An arginine, flanked by others on a short helical stretch, marks this site on mouse TLD domain-containing protein 2 (Tldc2), the target for a series of nanobody mutants. All structures and binding effects described here were predicted by a model, and experiments might show something different.

Target sequence: MEDTLSGEEGEEEEEEEPAPAPAPQDPVEPQLTEASQVLGASEIKQLSLHLPPRVTGHPWSLVFCTSRDGFSLRRLYRQMEGHSGPVLLLLRDQDGQMFGAFSSSAIRLSKGFYGTGETFLFSFSPQLKVFKWTGHNSFFVKGDLDSLMMGSGSGQFGLWLDGDLYHGGSYPCATFNNEVLARREQFCIKELEAWVLS

Starting nanobody: EVQLLESGGGEVQPGGSLRLSCAASGFTFSDYEISWYRQAPGKQREWVSTIWSGGSTFYAESVKGRFTISRDNAKNTLYLQMSSLRAEDTAVYYCYTGEQWISGSTEVYTDYWGQGTLVTVKP

A model of the two together, with the target as the first chain:
Amino acid sequence: MEDTLSGEEGEEEEEEEPAPAPAPQDPVEPQLTEASQVLGASEIKQLSLHLPPRVTGHPWSLVFCTSRDGFSLRRLYRQMEGHSGPVLLLLRDQDGQMFGAFSSSAIRLSKGFYGTGETFLFSFSPQLKVFKWTGHNSFFVKGDLDSLMMGSGSGQFGLWLDGDLYHGGSYPCATFNNEVLARREQFCIKELEAWVLS
Amino acid sequence: EVQLLESGGGEVQPGGSLRLSCAASGFTFSDYEISWYRQAPGKQREWVSTIWSGGSTFYAESVKGRFTISRDNAKNTLYLQMSSLRAEDTAVYYCYTGEQWISGSTEVYTDYWGQGTLVTVKP
């Protein structure tokens, strides 16, 4: 007979072991305002564990996606107007690879690089890899009229997106010491999503 | 002043075809990507198709294979050839382009929308 009458069901004033609340409480899972077409629930949960604490508890709001808003970087910049970030860029390419970036601030047209060391690149292959700031330079994000770049150094960009948001590239760079994010250094985007986490 | 004027909307039966036009003026048309958007009653405006200055075209999944975007730079005109129309294609169709630049340290964005042309596909 298990000690079922153990009023142990309330046995001690304390119903549980000493020190006992489970040492890790599961983090609050992110609340998305709509379903992602790039990441499923498992990937979202994995990625959320690497986000800075200041975004915990904030919903993820979709502010741009290529299937709804069009294949245009200009439209991405326009839809980012009025937002301060931080931003998650989620990409799925022609080979089904999922990758992207967390930007400490909004994606915008800029004259030079901006952002902070909270910025990182990531890929799923299929296991999540996160490429954090190395401290070697501060080349986080640069928004040109015809391209968006994240991470630089050693003559190449960590993530590069063409103005059409269809063509892109990824190379190892000094900012993040990243691997190529996609299966290939040059890729075609099937879906890009921009989420604001504030 | 930039102007975009759509035409060619109307009523059609399911499976029918329409050709929309957008006459553009006030800018160097050939230098700009131009897009079609649509808005059904009670819904958010959604992207339909884009043609880039170099001629590359992109389509929303819901219209791929049925709609063809094109441009005539000599006439400053954008077109949308719609075929195999469905009830779900009923909407006001708009053409769109935009400008952006940095003025000092400030981003400046300007959207140019046409007035729209109504397409109704009978249920």
């Amino acid at each position: 007979m298990e000690d079922t009458l153990s009023g142990e069901e309330g046995e001690e004033e304390e119903e549980e072991e000493p020190a006992p609340a489970p040492a890790p409480q599961d983090p609050v899972e992110p609340q998305l305002t709509e379903a992602s077409q790039v990441l499923g629930a498992s990937e979202i949960k994995q990625l959320s564990l690497h986000l800075p604490p200041r975004v915990t508890g904030h919903p993820w709001s979709l502010v741009f996606c290529t299937s709804r808003d069009g294949f245009s970087l200009r439209r991405l910049y326009r839809q980012m107007e009025g937002h301060s970030g931080p931003v998650l860029l989620l990409l799925r390419d022609q080979d089904g690879q999922m990758f992207g970036a967390f930007s400490s601030s909004a994606i915008r047209l800029s004259k030079g690089f901006y952002g902070t060391g909270e910025t990182f690149l990531f890929s799923f292959s299929p296991q999540l890899k996160v490429f954090k700031w190395t401290g070697h330079n501060s080349f986080f994000v640069k928004g040109d009229l015809d391209s968006l770049m994240m991470g630089s150094g050693s003559g190449q960009f960590g993530l590069w997106l063409d103005g059409d948001l269809y063509h892109g590239g990824s190379y190892p760079c000094a900012t993040f010491n990243n691997e190529v994010l996609a299966r290939r250094e040059q890729f075609c985007i099937k879906e890009l999503e921009a989420w604001v986490l504030s | 002043e930039v102007q975009l004027l759509e035409s060619g909307g109307g009523e059609v039966q399911p499976g029918g075809s329409l050709r929309l036009s957008c006459a553009a003026s006030g800018f160097t048309f050939s230098d700009y990507e131009i897009s079609w958007y649509r808005q059904a009653p009670g819904k958010q405006r959604e992207w339909v198709s884009t043609i880039w200055s170099g001629g590359s075209t992109f389509y929303a999944e819901s219209v791929k294979g049925r709609f063809t975007i094109s441009r005539d730079n000599a006439k400053n005109t954008l077109y949308l050839q719609m075929s195999s129309l469905r009830a779900e294609d009923t909407a006001v169709y708009y053409c769109y382009t935009g400008e952006q630049w940095i003025s000092g340290s400030t981003e400046v964005y300007t959207d140019y929308w046409g007035q729209g042309t109504l397409v109704t596909v009978k249920p």

Residues are numbered sequentially along each chain, not by an antibody scheme. Each mutant was made from, and compared with, the best design so far, called the parent sequence.

Glu33→Trp + Gly98→Gln, in the binder's CDR1 and CDR3 loops, was predicted to impair binding. Glu33 had formed a salt bridge with target Arg74, and the backbone of Gly98 had hydrogen-bonded to the same arginine. The mutant could not be placed reliably on the target. Either the lost charge or the added bulk may have been responsible, and neither mutation was kept.

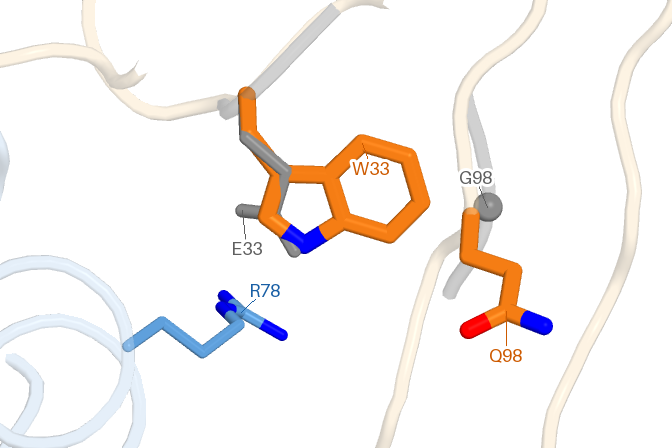
Glu33→Trp + Gly98→Gln near target Arg78, with the old binder laid onto the new pose, old side chains in gray, new ones in orange and target residues in blue. Dashes in these pictures mark polar contacts in a single prediction; the discussion ignores those that don't recur across predictions.

Trp52→Tyr + Ile102→Leu, in CDR2 and CDR3, was predicted to improve binding. The smaller Tyr52 preserved a hydrogen bond to the backbone of target Phe71 and contact with Asp164, but no longer reached Ser72 or Gly163. Leu102 lay against target Leu109 and Ser110, without the isoleucine's contact with Lys111.

Elsewhere, binder Gln100 gained contact with target Tyr77, while salt bridges to target Arg74 and Arg108 and a hydrogen bond to Lys111 disappeared. These changes did not readily explain the gain, and neither mutation could be credited alone. Both entered the parent sequence.

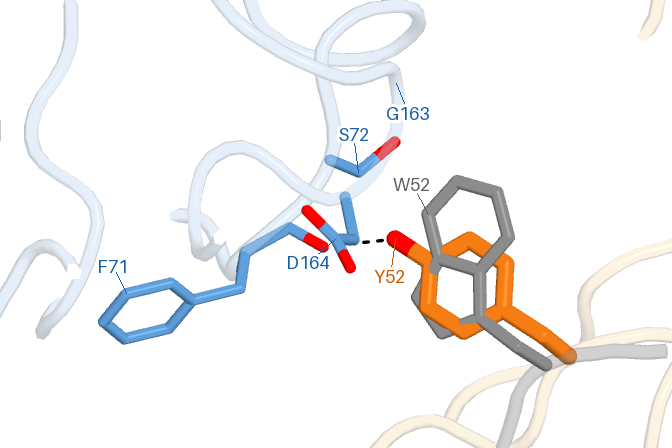
Trp52→Tyr beside target Phe71, Ser72, Gly163 and Asp164.

With the framework mutation Tyr96→His, computed binding went down sharply. The tyrosine had rested against target Arg75 and hydrogen-bonded to it. Histidine is shorter and may have been unable to reach as far, although the mutant gave no dependable structure in which to check this. Tyr96 stayed.

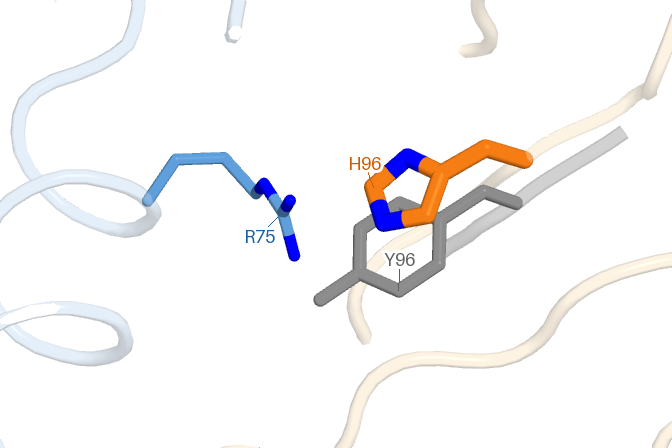
Tyr96→His with target Arg75.

Asp111→Ser, in CDR3, was predicted to be strongly deleterious and was dropped. The aspartate had formed a salt bridge with target Arg78. The mutant's position on the target was uncertain, but a small, uncharged hydroxyl would be a poor substitute for a carboxylate paired with arginine.

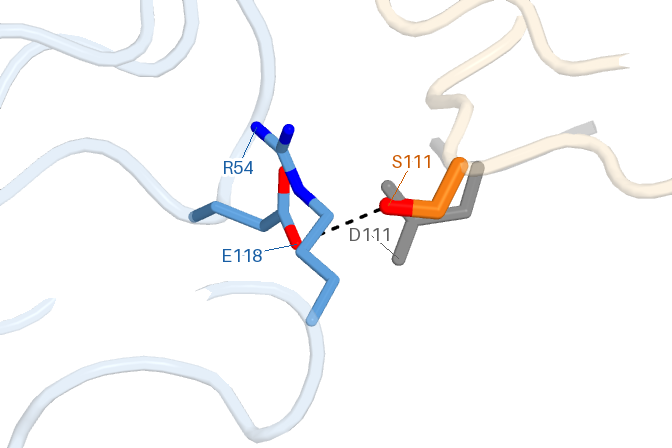
Asp111→Ser with target Arg54 and Glu118, the old binder superimposed on the new pose.

The mutant Tyr52→Trp + Asp111→Glu was predicted to bind far worse, and no trustworthy complex emerged. Glutamate retained the charge that had paired with target Arg78, but on a longer side chain. Since tryptophan had been accommodated in the starting design, that extra length was a plausible cause, though it was not tested alone. The parent sequence stood.

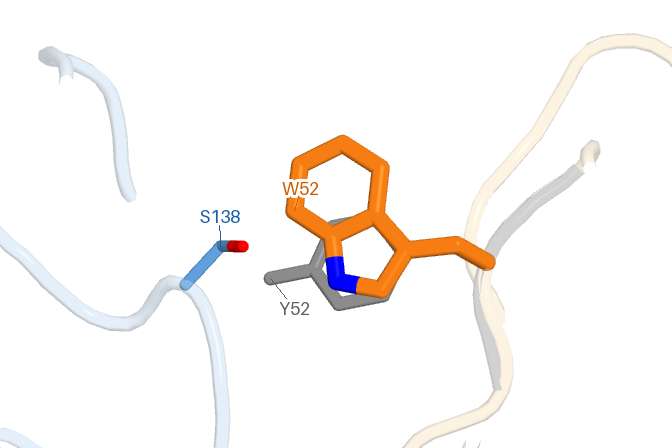
Tyr52→Trp with target Ser138, the old binder overlaid on the new pose.

For Asp111→Asn, the predicted effect was strongly negative, again without a reliable placement. Asparagine is nearly the size of aspartate but cannot form a salt bridge with target Arg78. Together, the mutants at binder position 111 suggested a need for negative charge, perhaps at a particular reach, and aspartate was retained.

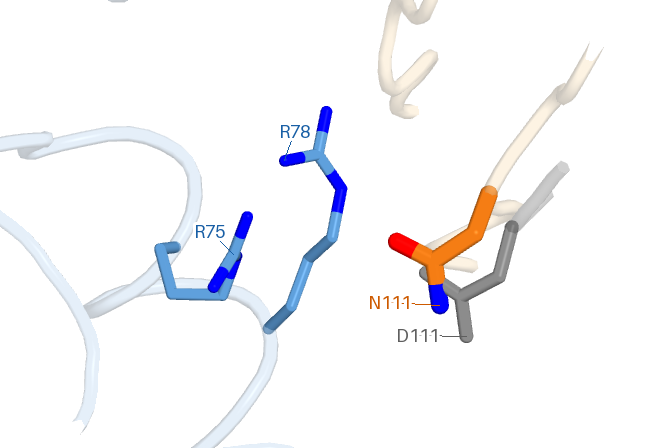
Asp111→Asn near target Arg75 and Arg78.

Phe58→Asn, in CDR2, was predicted to be highly beneficial. In the parent sequence, the phenyl ring had leaned on target Asp164 and Tyr166, whereas the asparagine touched target Phe71. Binder Gln100 also lost its contact with target Tyr77. Removing a large hydrophobic group from beside a carboxylate may have helped, but the contacts did not account for so large a gain. Asn58 was carried forward.

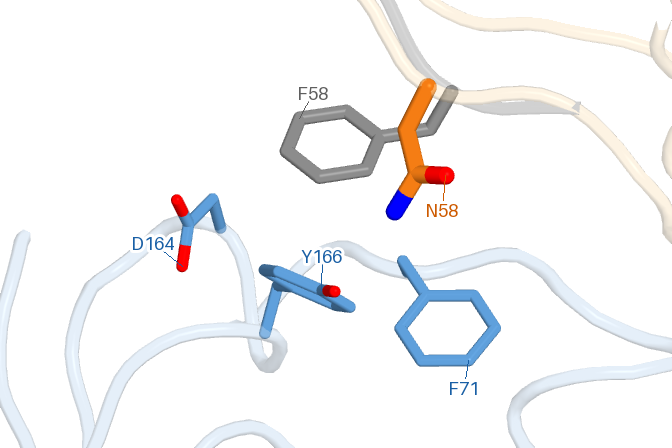
Phe58→Asn among target Phe71, Asp164 and Tyr166.

In CDR3, Gln100→Phe was predicted to be neutral. Glutamine had hydrogen-bonded to the backbone of target Arg74 and touched that residue, Leu109 and Leu145. Phenylalanine lay against target Arg74 and Arg78 instead. Target Arg75 gained a salt bridge with binder Asp111 but also came close to the like charge of binder Arg45. Gains and losses may have cancelled, and the mutation was not adopted.

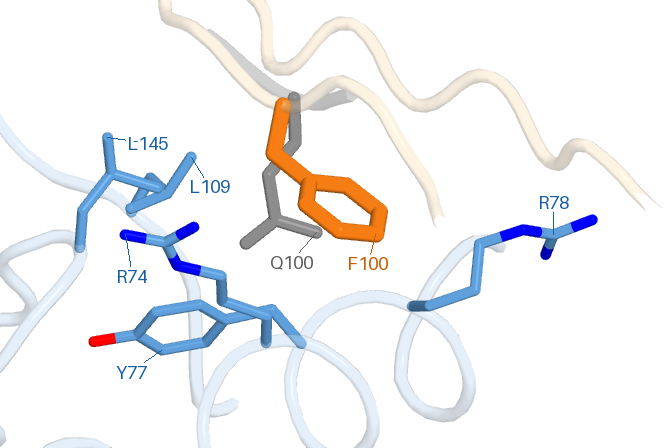
Gln100→Phe with target Arg74, Tyr77, Arg78, Leu109 and Leu145.

Glu107→Tyr, also in CDR3, left computed binding about the same. Glutamate had contacted target Arg108 and Leu109, and tyrosine kept only the latter. Nearby, binder Tyr109 gained contact with target Leu109, while binder Gln100 lost its hold on target Arg74. A negative charge at position 107 thus appeared dispensable, but the parent sequence was unchanged.

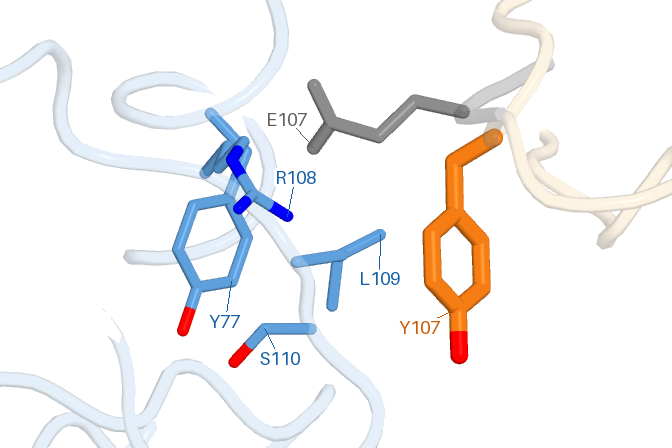
Glu107→Tyr near target Tyr77, Arg108, Leu109 and Ser110.

The predicted effect of Gln100→Ile was negligible. Isoleucine stayed against target Arg74 and Leu109 and added Tyr77, giving up Leu145 and the backbone hydrogen bond. Nonpolar contact apparently compensated for that bond without surpassing it, and the mutant was set aside.

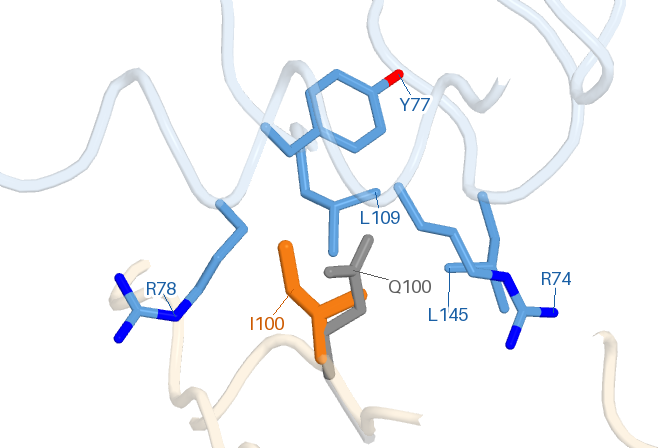
Gln100→Ile among target Arg74, Tyr77, Arg78, Leu109 and Leu145.

With Gln100→Met, computed binding went up slightly. Methionine gave up the hydrogen bond and the contact with target Leu109, but spanned target Arg74, Tyr77, Arg78 and Leu145. Its flexible, unbranched chain may have followed this surface a little better than a rigid ring or a branched side chain. Met100 joined the parent sequence.

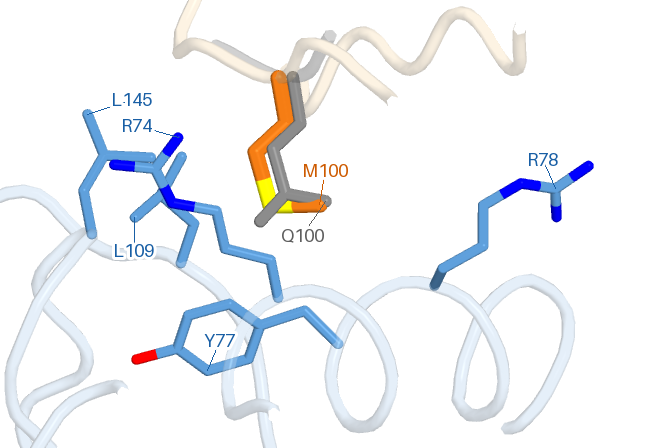
Gln100→Met beside target Arg74, Tyr77, Arg78, Leu109 and Leu145.

The CDR3 pair Leu102→Ser + Tyr109→Asp was predicted to impair binding severely. In the parent sequence, leucine had covered target Leu109, Ser110 and Lys111, whereas serine only grazed Leu145. Binder Asp109 formed a salt bridge and a backbone hydrogen bond with target Arg78 but lacked the tyrosine's contact with Glu81. Binder Tyr96 also switched its hydrogen bond from target Arg75 to Arg78. The new polar contacts seemingly could not repay the lost packing, though the two mutations could not be judged separately. Both were discarded.

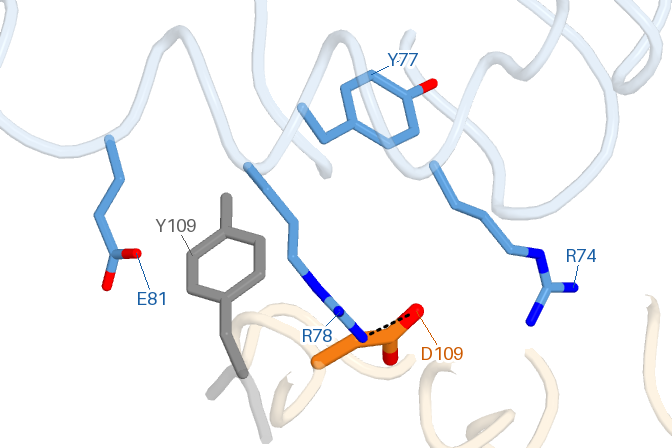
Tyr109→Asp with target Arg74, Tyr77, Arg78 and Glu81.

Tyr52→Lys was predicted to bind much worse. Lysine made a salt bridge with target Asp164 but lost the hydrogen bond to the backbone of Phe71. Meanwhile, binder Glu33 lost a hydrogen bond to target Ser72 and approached the similarly charged Asp164. A new charge pair was probably worth less than the polar arrangement it disturbed, and Tyr52 remained.

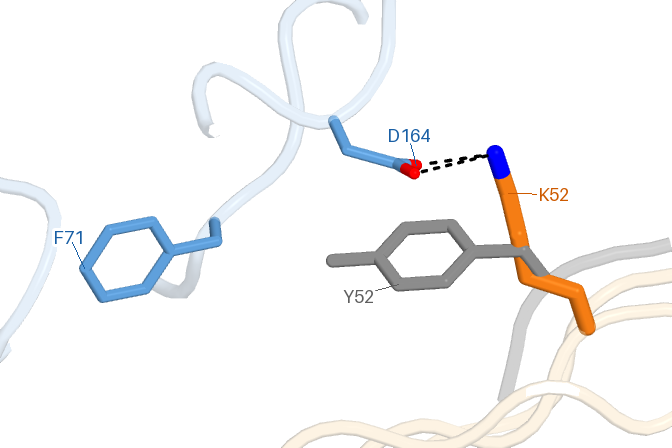
Tyr52→Lys beside target Phe71 and Asp164.

For Tyr96→Gln + Tyr109→Arg, the predicted effect was large and negative. Gln96 scarcely reached target Arg75, and Arg109 only brushed target Arg78. The binder shifted, gaining a salt bridge from its Glu99 to target Arg75 but losing the hydrogen bond from its Tyr37 to that arginine. Removing both rings and adding positive charge beside an arginine-rich helix could each have contributed. Neither mutation was kept.

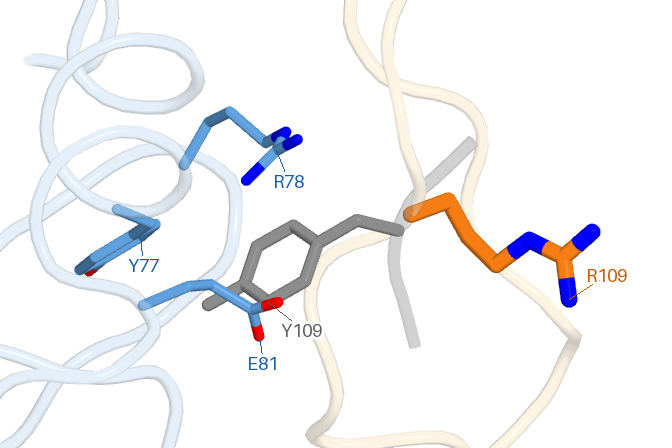
Tyr109→Arg near target Tyr77, Arg78 and Glu81.

The best design overall carried Trp52→Tyr + Phe58→Asn + Gln100→Met + Ile102→Leu. It was predicted to bind far better than the starting nanobody, with a confidently modelled interface.

Final nanobody: EVQLLESGGGEVQPGGSLRLSCAASGFTFSDYEISWYRQAPGKQREWVSTIYSGGSTNYAESVKGRFTISRDNAKNTLYLQMSSLRAEDTAVYYCYTGEMWLSGSTEVYTDYWGQGTLVTVKP

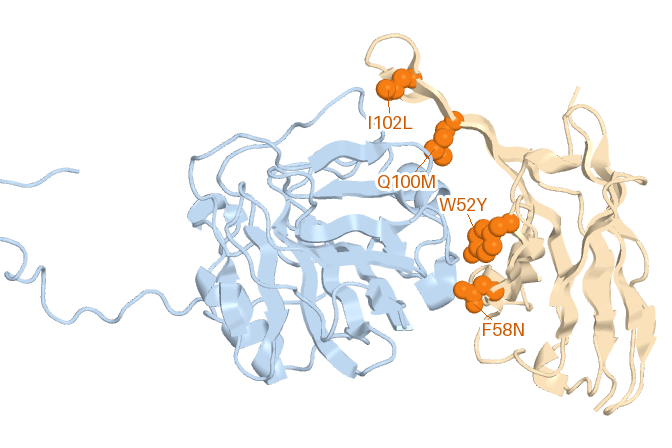
The final complex, with the target in pale blue, the binder in pale orange and side chains that differ from the start as orange spheres.

The predictions favored a binder that met the target's helical arginines with tyrosines and a short acidic side chain. Binder Tyr37 and Tyr96 hydrogen-bonded to target Arg75, while binder Asp111 and Tyr109 engaged target Arg78. Around target Phe71, the preferred combination was a hydrogen-bonding aromatic at binder position 52 and a small polar residue at 58, alongside binder Trp47, which was never varied. Position 100 tolerated several side chains, with a slight preference for methionine, and 107 accepted glutamate or tyrosine. The best design also kept a hydrophobic residue at 102 against the target's loop from Leu109 to Lys111.

The predictions disfavored neutralizing binder Asp111, shortening Tyr96 or putting lysine at 52. On the weaker evidence of paired mutations, they also argued against bulk at 33 and 98, a longer acid at 111, serine at 102 and charged replacements for Tyr109. Preserving existing packing and hydrogen bonds was favored over trading them for a new salt bridge.